Editing a minibinder against an FtsK gamma domain-containing protein

The target, an FtsK gamma domain-containing protein from Vibrionaceae, or possibly one domain of it: MNHDDLMMKLEQREQRILNQVVVGLSEREVFGTSAIQRLCRIGYNFARRIVELGVSEGLFCSVNDYQFSLTEQGKALSEKIKNQQKQPL

The starting minibinder, 85 residues long: SNSNLSVSEKIRQLREITRAFIRSVRDQLSPPPPGLPPDPDDPDYPYPYVYPPDPELREIISDLLEYIPETIEEIREQEEEEAAQ

Computed backbone of the complex, before any changes:
């Protein structure tokens, strides 16, 4: 295992958790960090990083200082992931 | 694995992965700060939610614990080799 592989594993974990939020909270009109923490079983700072990553990628938007919602892009990604889970090779 | 890297580049990589790892563990274990608004789905929030590292993070921890001593030995061996040139 080299440096690049370890860094990639850390990044892949962040992406897996982001995808988990996009899918698992897609039915919610709004959500905050508590919903992310319960869903993903992660700490507060990591939930904040997932929010920041989702906002920067255009998947979430801020409703207020404490609440967020999926954008249309986020809803589209959620449907894409759900369809991939239903159509294994 | 990193035979083309200088000693200083290997040290930089070791620092980088160690810092990223420490941050990931701290962020996993961080409680919510006081003063956050109540959550309608969880009236006890922001009561401290602390979850143990998930299996994926635990695997990364295990891999890093193998990587660090191996990389330190590679650095030591390369320092000796370069000093002999």
């Amino acid at each position: 295992m080299n440096h690049d592989d370890l860094m990639m594993k850390l990044e892949q974990r962040e992406q897996r958790i982001l995808n988990q939020v996009v899918v698992g909270l897609s039915e919610r009109e709004v959500f905050g960090t508590s919903a992310i923490q319960r869903l993903c079983r992660i700490g507060y700072n990591f939930a904040r990083r997932i929010v920041e990553l989702g906002v920067s990628e255009g998947l979430f938007c801020s409703v207020n200082d404490y609440q967020f919602s999926l954008t249309e892009q986020g809803k589209a990604l959620s449907e894409k992931i759900k369809n991939q889970q239903k159509q294994p090779l | 694995s990193n035979s083309n890297l200088s000693v200083s580049e290997k040290i930089r990589q070791l620092r980088e992965i160690t810092r990223a790892f420490i941050r990931s563990v701290r962020d996993q274990l961080s409680p919510p700060p006081p003063g956050l608004p109540p959550d309608p789905d969880d009236p006890d929030y922001p009561y401290p939610y602390v979850y143990p590292p998930d299996p994926e993070l635990r695997e990364i921890i295990s891999d890093l614990l193998e990587y660090i001593p191996e990389t330190i030995e590679e650095i030591r061996e390369q320092e000796e080799e370069e000093a002999a040139q």

The site ran from a hydrophobic patch at target Leu6, Met7 and Leu10, past positively charged Lys9, Arg13 and Arg16, to a mixed surface around Ser34, Arg38, Tyr44 and Arg49. The binder met it with two helices and the long loop between them. All structures and effects on binding described here were computed, not measured.

1. With D39E and E70R, computed binding went up, and this candidate became the running best. Loop residue Asp39 had formed a salt bridge with target Arg38; the longer Glu39 instead hydrogen-bonded to the backbone of target Thr33 and Ser34. In the second helix, Arg70 reached the backbone of target Met1, where Glu70 had made no lasting contact. Either edit could have supplied the gain.

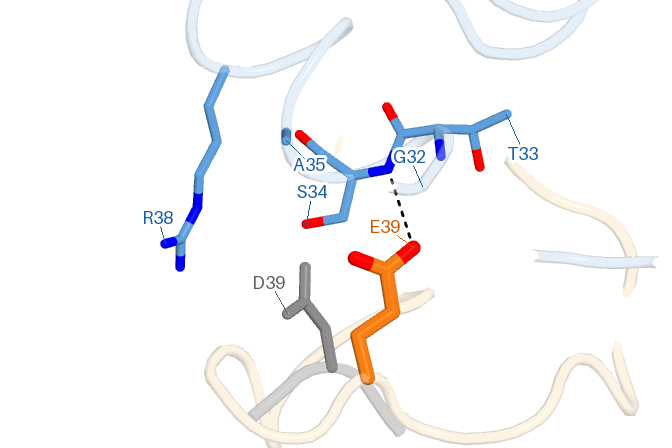
D39E beside target Thr33, Ser34 and Arg38, with the old side chain gray, the new one orange and target residues blue. In every panel, a dashed line is a polar contact in that particular model; the text goes by what most predictions agree on, which may be fewer bonds.

2. I17E and P40Y made predicted affinity fall sharply. Ile17, in the first helix, had rested against target Leu6 and Met7. Glu17 hydrogen-bonded to target His3 but left Met7, and a charge probably suited this greasy patch poorly. In the loop, Tyr40 settled against target Thr33, Ser34 and Tyr44, while binder Glu39 lost its backbone hydrogen bonds there, another possible cost.

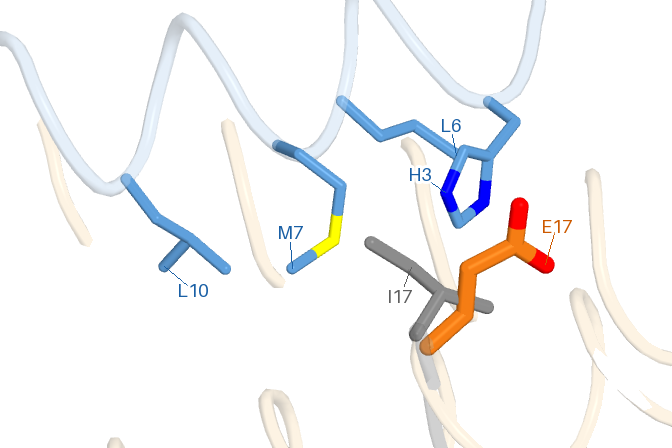
I17E among target His3, Leu6, Met7 and Leu10.

3. The candidate with I17F and P31W was predicted to bind worse. Phe17 kept isoleucine's contacts with target Leu6 and Met7 and added His3, while loop residue 31 only grazed target Tyr44 before and after. Binder Glu16 slipped off target Met7, so the larger ring may have disturbed the fit, but the contacts offered no clear explanation.

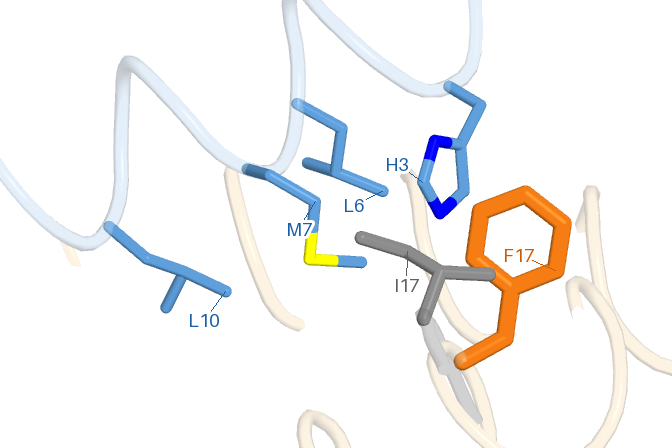
I17F with target His3, Leu6, Met7 and Leu10.

4. Q28F and Y45L were expected to hurt. Gln28, at the end of the first helix, had hydrogen-bonded to target Arg13 and the backbone of Arg41 and Gly43; Phe28 held on to none of them. In the loop, Leu45 gave up tyrosine's hydrogen bonds to target Thr33 and Gln37. Neither new side chain could hydrogen-bond, and this pair alone could not show which loss mattered.

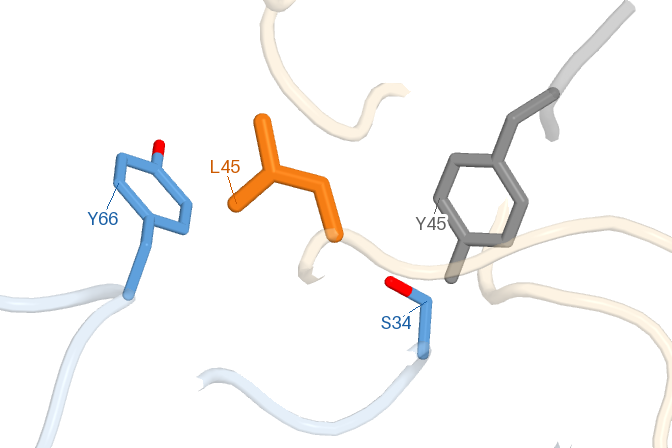
Y45L near target Ser34 and Tyr66, with the old binder overlaid on the new pose.

5. Computed binding went down with the loop edits D42K and D54T. Asp42 had paired with target Arg38, and Asp54 with target Arg13 and Arg16. Both replacements merely skimmed the target. Removing negative charge opposite these arginines was the likely cost, and the positive lysine may have added repulsion.

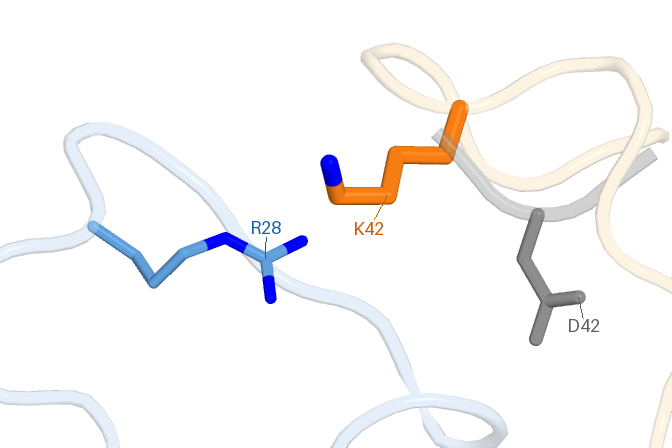
D42K near target Arg28, with the old binder superimposed on the new pose.

6. S24E and D27H, both in the first helix, left predicted affinity about level and were not kept. His27 replaced aspartate's salt bridge to target Arg49 with a hydrogen bond and stayed against Asn45 and Phe46. Glu24, where serine had hardly touched the target, formed its own bridge to that arginine, possibly compensating.

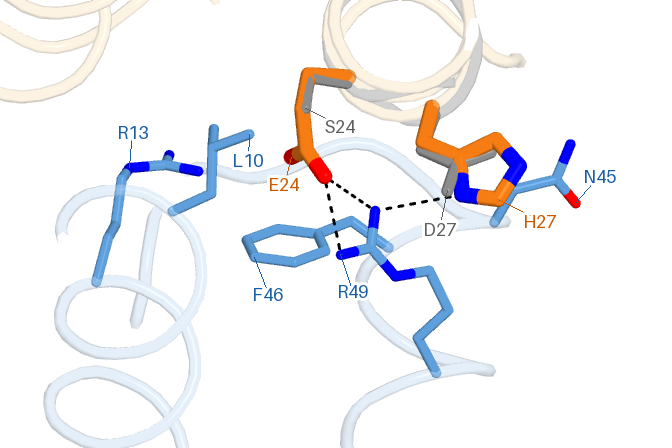
D27H and S24E with target Leu10, Asn45, Phe46 and Arg49.

7. Y45F and Y49R made little difference to computed binding, so the running best stood. Binder Tyr45 had hydrogen-bonded to target Thr33 and Gln37, and binder Tyr49 to target Arg38. Neither replacement kept a stable contact, suggesting that these loop tyrosines contributed little. That also made Q28F the likelier cause of the decline in candidate 4.

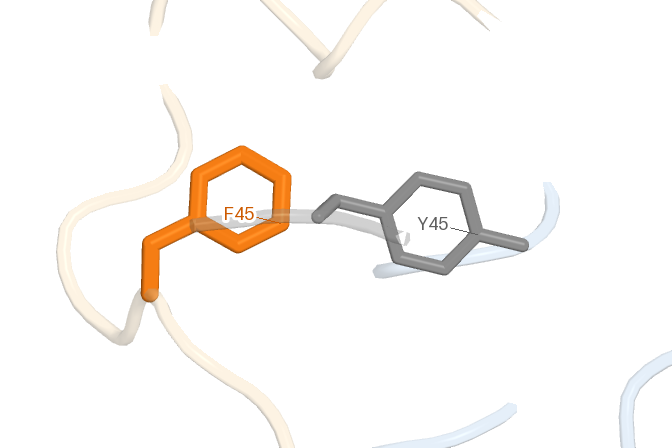
Y45F, with the old binder overlaid on the new pose and no target residue near enough to draw.

8. Predicted affinity fell with Y49S and Y51Q. Ser49 lost touch with target Arg38, while Gln51, also in the loop, stayed against target Arg41 and Ile42 but no longer reached Gln37. Since binder Tyr49 had just been replaced without evident cost, losing the broad aromatic surface at position 51 was the more plausible cause.

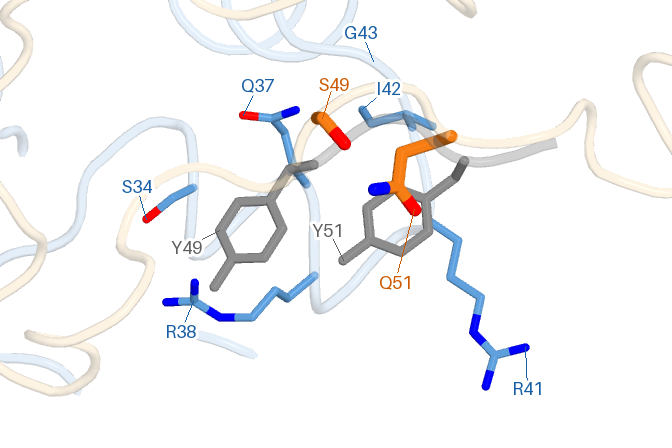
Y51Q and Y49S beside target Gln37, Arg38, Arg41 and Ile42.

9. The candidate carrying E16S and D27M was predicted to bind about as well as the running best, which stayed in place. In the first helix, Ser16 retained the hydrogen bond to target His3 but lost glutamate's contact with Met7. Met27 lay against target Phe46 and Arg49 without a salt bridge, so packing may have substituted for charge pairing.

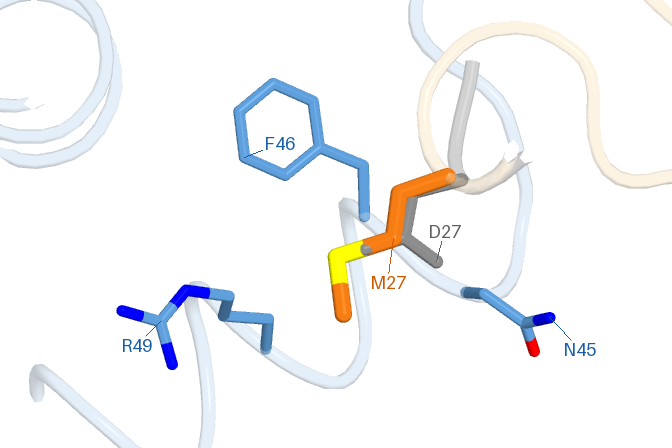
D27M next to target Asn45, Phe46 and Arg49.

10. With P40V and Y49E, computed binding held roughly steady, and neither loop edit was carried forward. Val40 leaned on target Gln67, which proline had only brushed. Glu49 lost tyrosine's contacts with target Arg38 and formed no salt bridge in return: a complementary charge nearby did not guarantee a pairing.

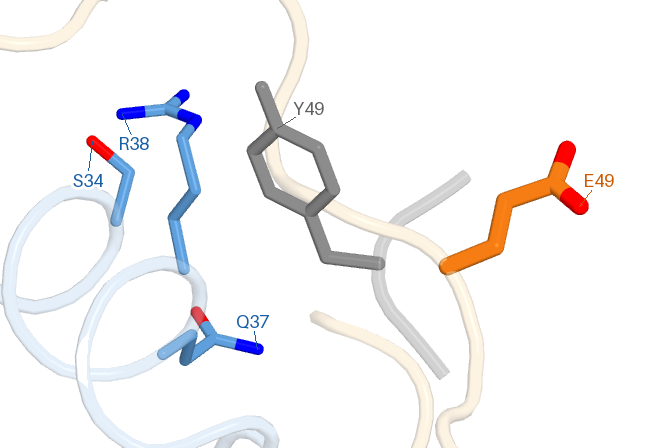
Y49E with target Ser34, Gln37 and Arg38.

11. Y45S and L64M made predicted affinity rise, giving a new running best. The small Ser45 hydrogen-bonded to target Ser34, replacing tyrosine's bonds to Thr33 and Gln37, and binder Asp44 gained a salt bridge with target Arg38. In the second helix, Met64 touched target Leu6 as leucine had. The loop may have seated better, though a contribution from methionine could not be excluded.

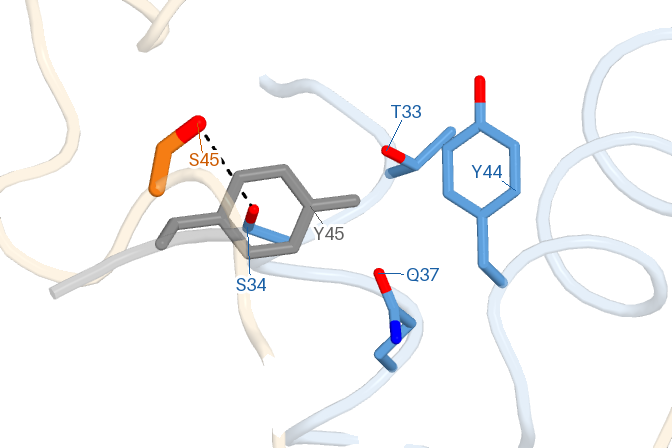
Y45S among target Thr33, Ser34, Gln37 and Tyr44.

12. Against the new running best, D27E and E39I sent computed binding down. Glu27 preserved the salt bridge to target Arg49, though not the backbone hydrogen bond to Phe46. Nonpolar Ile39 lost glutamate's hold on the backbone of target Thr33 and Ser34. Position 27 had tolerated other changes, which pointed toward E39I, although binder Gln28 also lost hydrogen bonds.

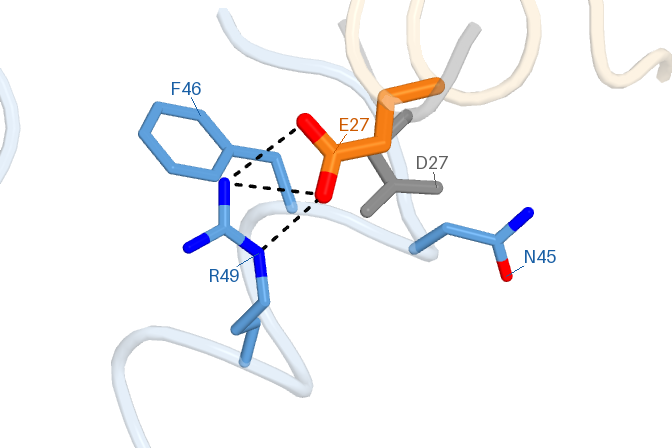
D27E beside target Asn45, Phe46 and Arg49.

13. Y47L and L57Q gave a candidate predicted to bind worse. Loop residue Tyr47 had lain against target Ser34, Gln37 and Arg38, with its backbone hydrogen-bonded to the first two. Leu47 kept only the packing against Gln37 and Arg38. In the second helix, Gln57 added a hydrogen bond to target Arg13, but binder Gln28 lost its own, so the new bond may have been merely a trade.

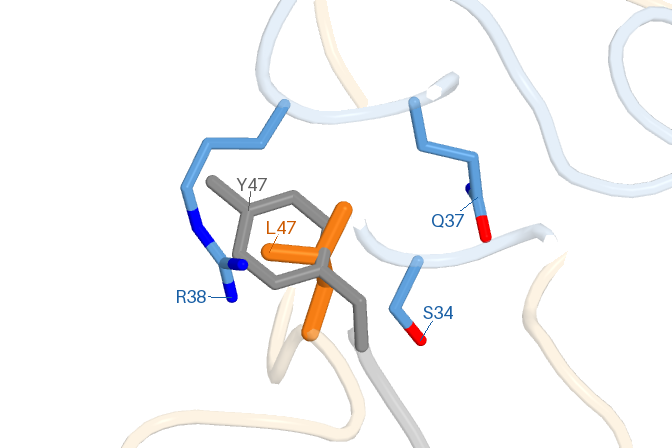
Y47L near target Ser34, Gln37 and Arg38.

14. P46K and Y67N were expected to hurt binding. Tyr67, in the second helix, had covered target Asn2, His3 and Leu6. The smaller Asn67 retained only Leu6, adding a hydrogen bond to the backbone of target Met1. Lys46 found no partner where proline had grazed target Ser34. Lost aromatic packing or a floppier loop could each have been responsible.

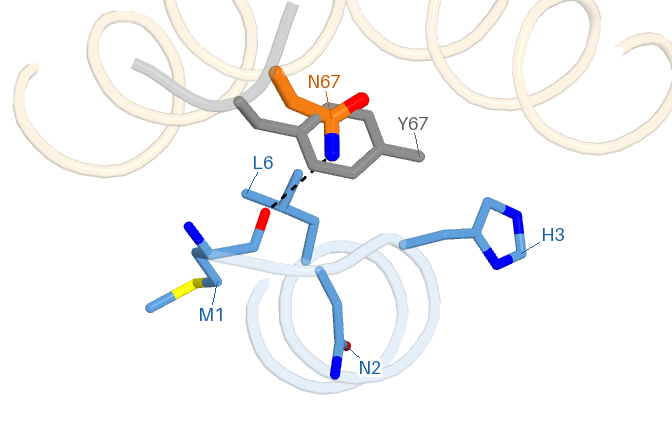
Y67N with target Met1, Asn2, His3 and Leu6.

15. Predicted affinity fell steeply with D44M and D54Y. Met44 gave up the salt bridge to target Arg38, and Tyr54 gave up those to target Arg13 and Arg16, making only glancing contacts instead. Binder Ser45 and Tyr47 also lost their hydrogen bonds to target Ser34, suggesting that the disruption spread along the loop.

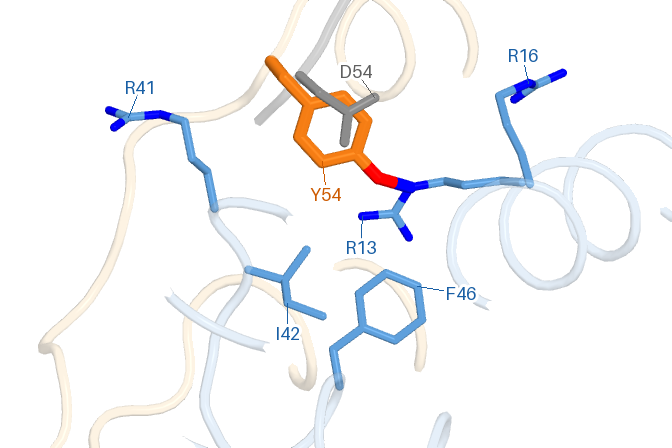
D54Y among target Arg13, Arg16, Arg41 and Ile42.

16. With P32K and D54W, computed binding went down by a wide margin. In the loop, Lys32 kept proline's contact with target Tyr44 and added a hydrogen bond to Ser34. Trp54 lay against target Arg13 but could not replace aspartate's charge pairing, the probable source of the penalty. Binder Asp44, though unedited, lost its salt bridge too.

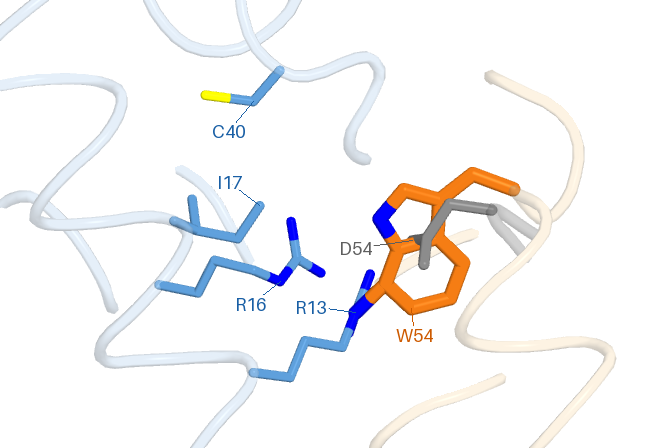
D54W beside target Arg13, Arg16, Ile17 and Cys40.

17. P31L and E59D left predicted affinity essentially unchanged and were not adopted. Leu31, like proline, sat at the fringe of target Tyr44. In the second helix, the shorter Asp59 lost glutamate's salt bridge to target Lys9. That bridge appeared dispensable, perhaps because binder Asp63 still paired with the same lysine.

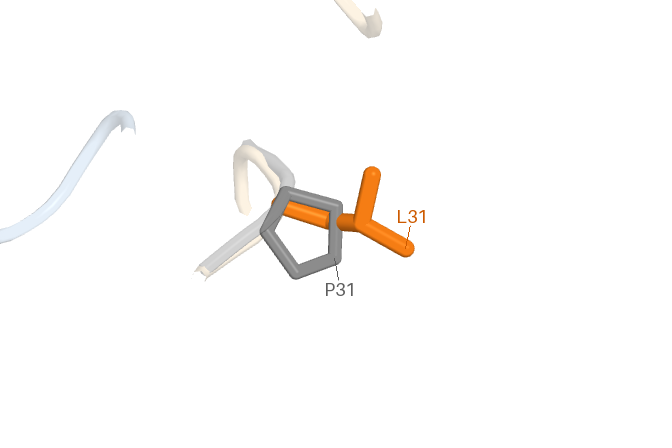
P31L, with no target residue close enough to be shown.

18. The candidate with P46Q and D54M was predicted to bind far worse. Gln46 lost proline's faint touch on target Ser34, and Met54 rested on target Arg41 instead of bridging Arg13 and Arg16. Binder Asp44, Ser45 and Tyr47 again lost polar contacts. Every candidate lacking Asp54 had declined, strongly suggesting that its charge mattered, although it was never edited alone.

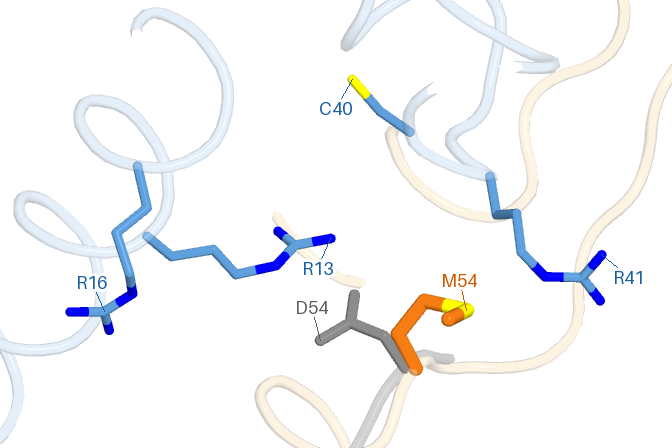
D54M near target Arg13, Arg16, Cys40 and Arg41.

The overall best was candidate 11, carrying D39E, Y45S, L64M and E70R. It was predicted to bind far better than the starting design, and its interface was modelled with confidence.

Its sequence: SNSNLSVSEKIRQLREITRAFIRSVRDQLSPPPPGLPPEPDDPDSPYPYVYPPDPELREIISDMLEYIPRTIEEIREQEEEEAAQ

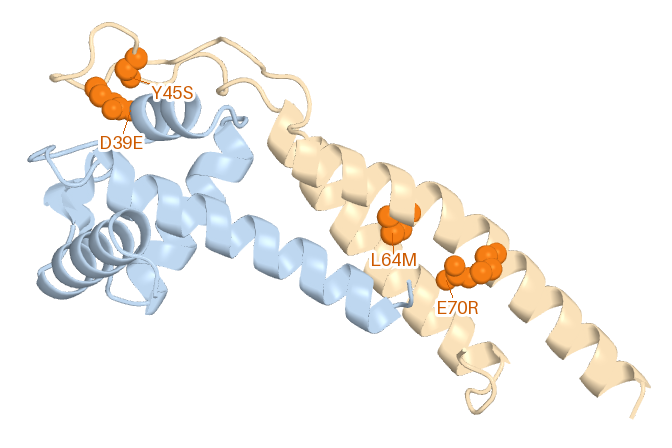
The final complex, with the target pale blue, the binder pale orange and side chains that differ from the start as orange spheres.

The predictions favored a binder with well-placed acids facing this arginine-rich target. The clearest case was Asp54 opposite target Arg13 and Arg16, while binder Asp42 and Asp44 paired with target Arg38. They also favored hydrogen-bonding side chains at binder positions 28 and 39, glutamine and glutamate, which reached the target backbone. A small polar Ser45 came with one gain and Arg70 with the other, but paired edits left individual credit uncertain.

For packing, the favored design placed Ile17, Met64 and Tyr67 around target Leu6 and kept aromatic Tyr47 and Tyr51 in its loop. Binder positions 27, 49 and 59 looked more forgiving. The changes to avoid, by these predictions, were a charge or a bulky ring at position 17, nonpolar residues at 28 or 39, smaller side chains at 47, 51 or 67, and above all an uncharged replacement for Asp54.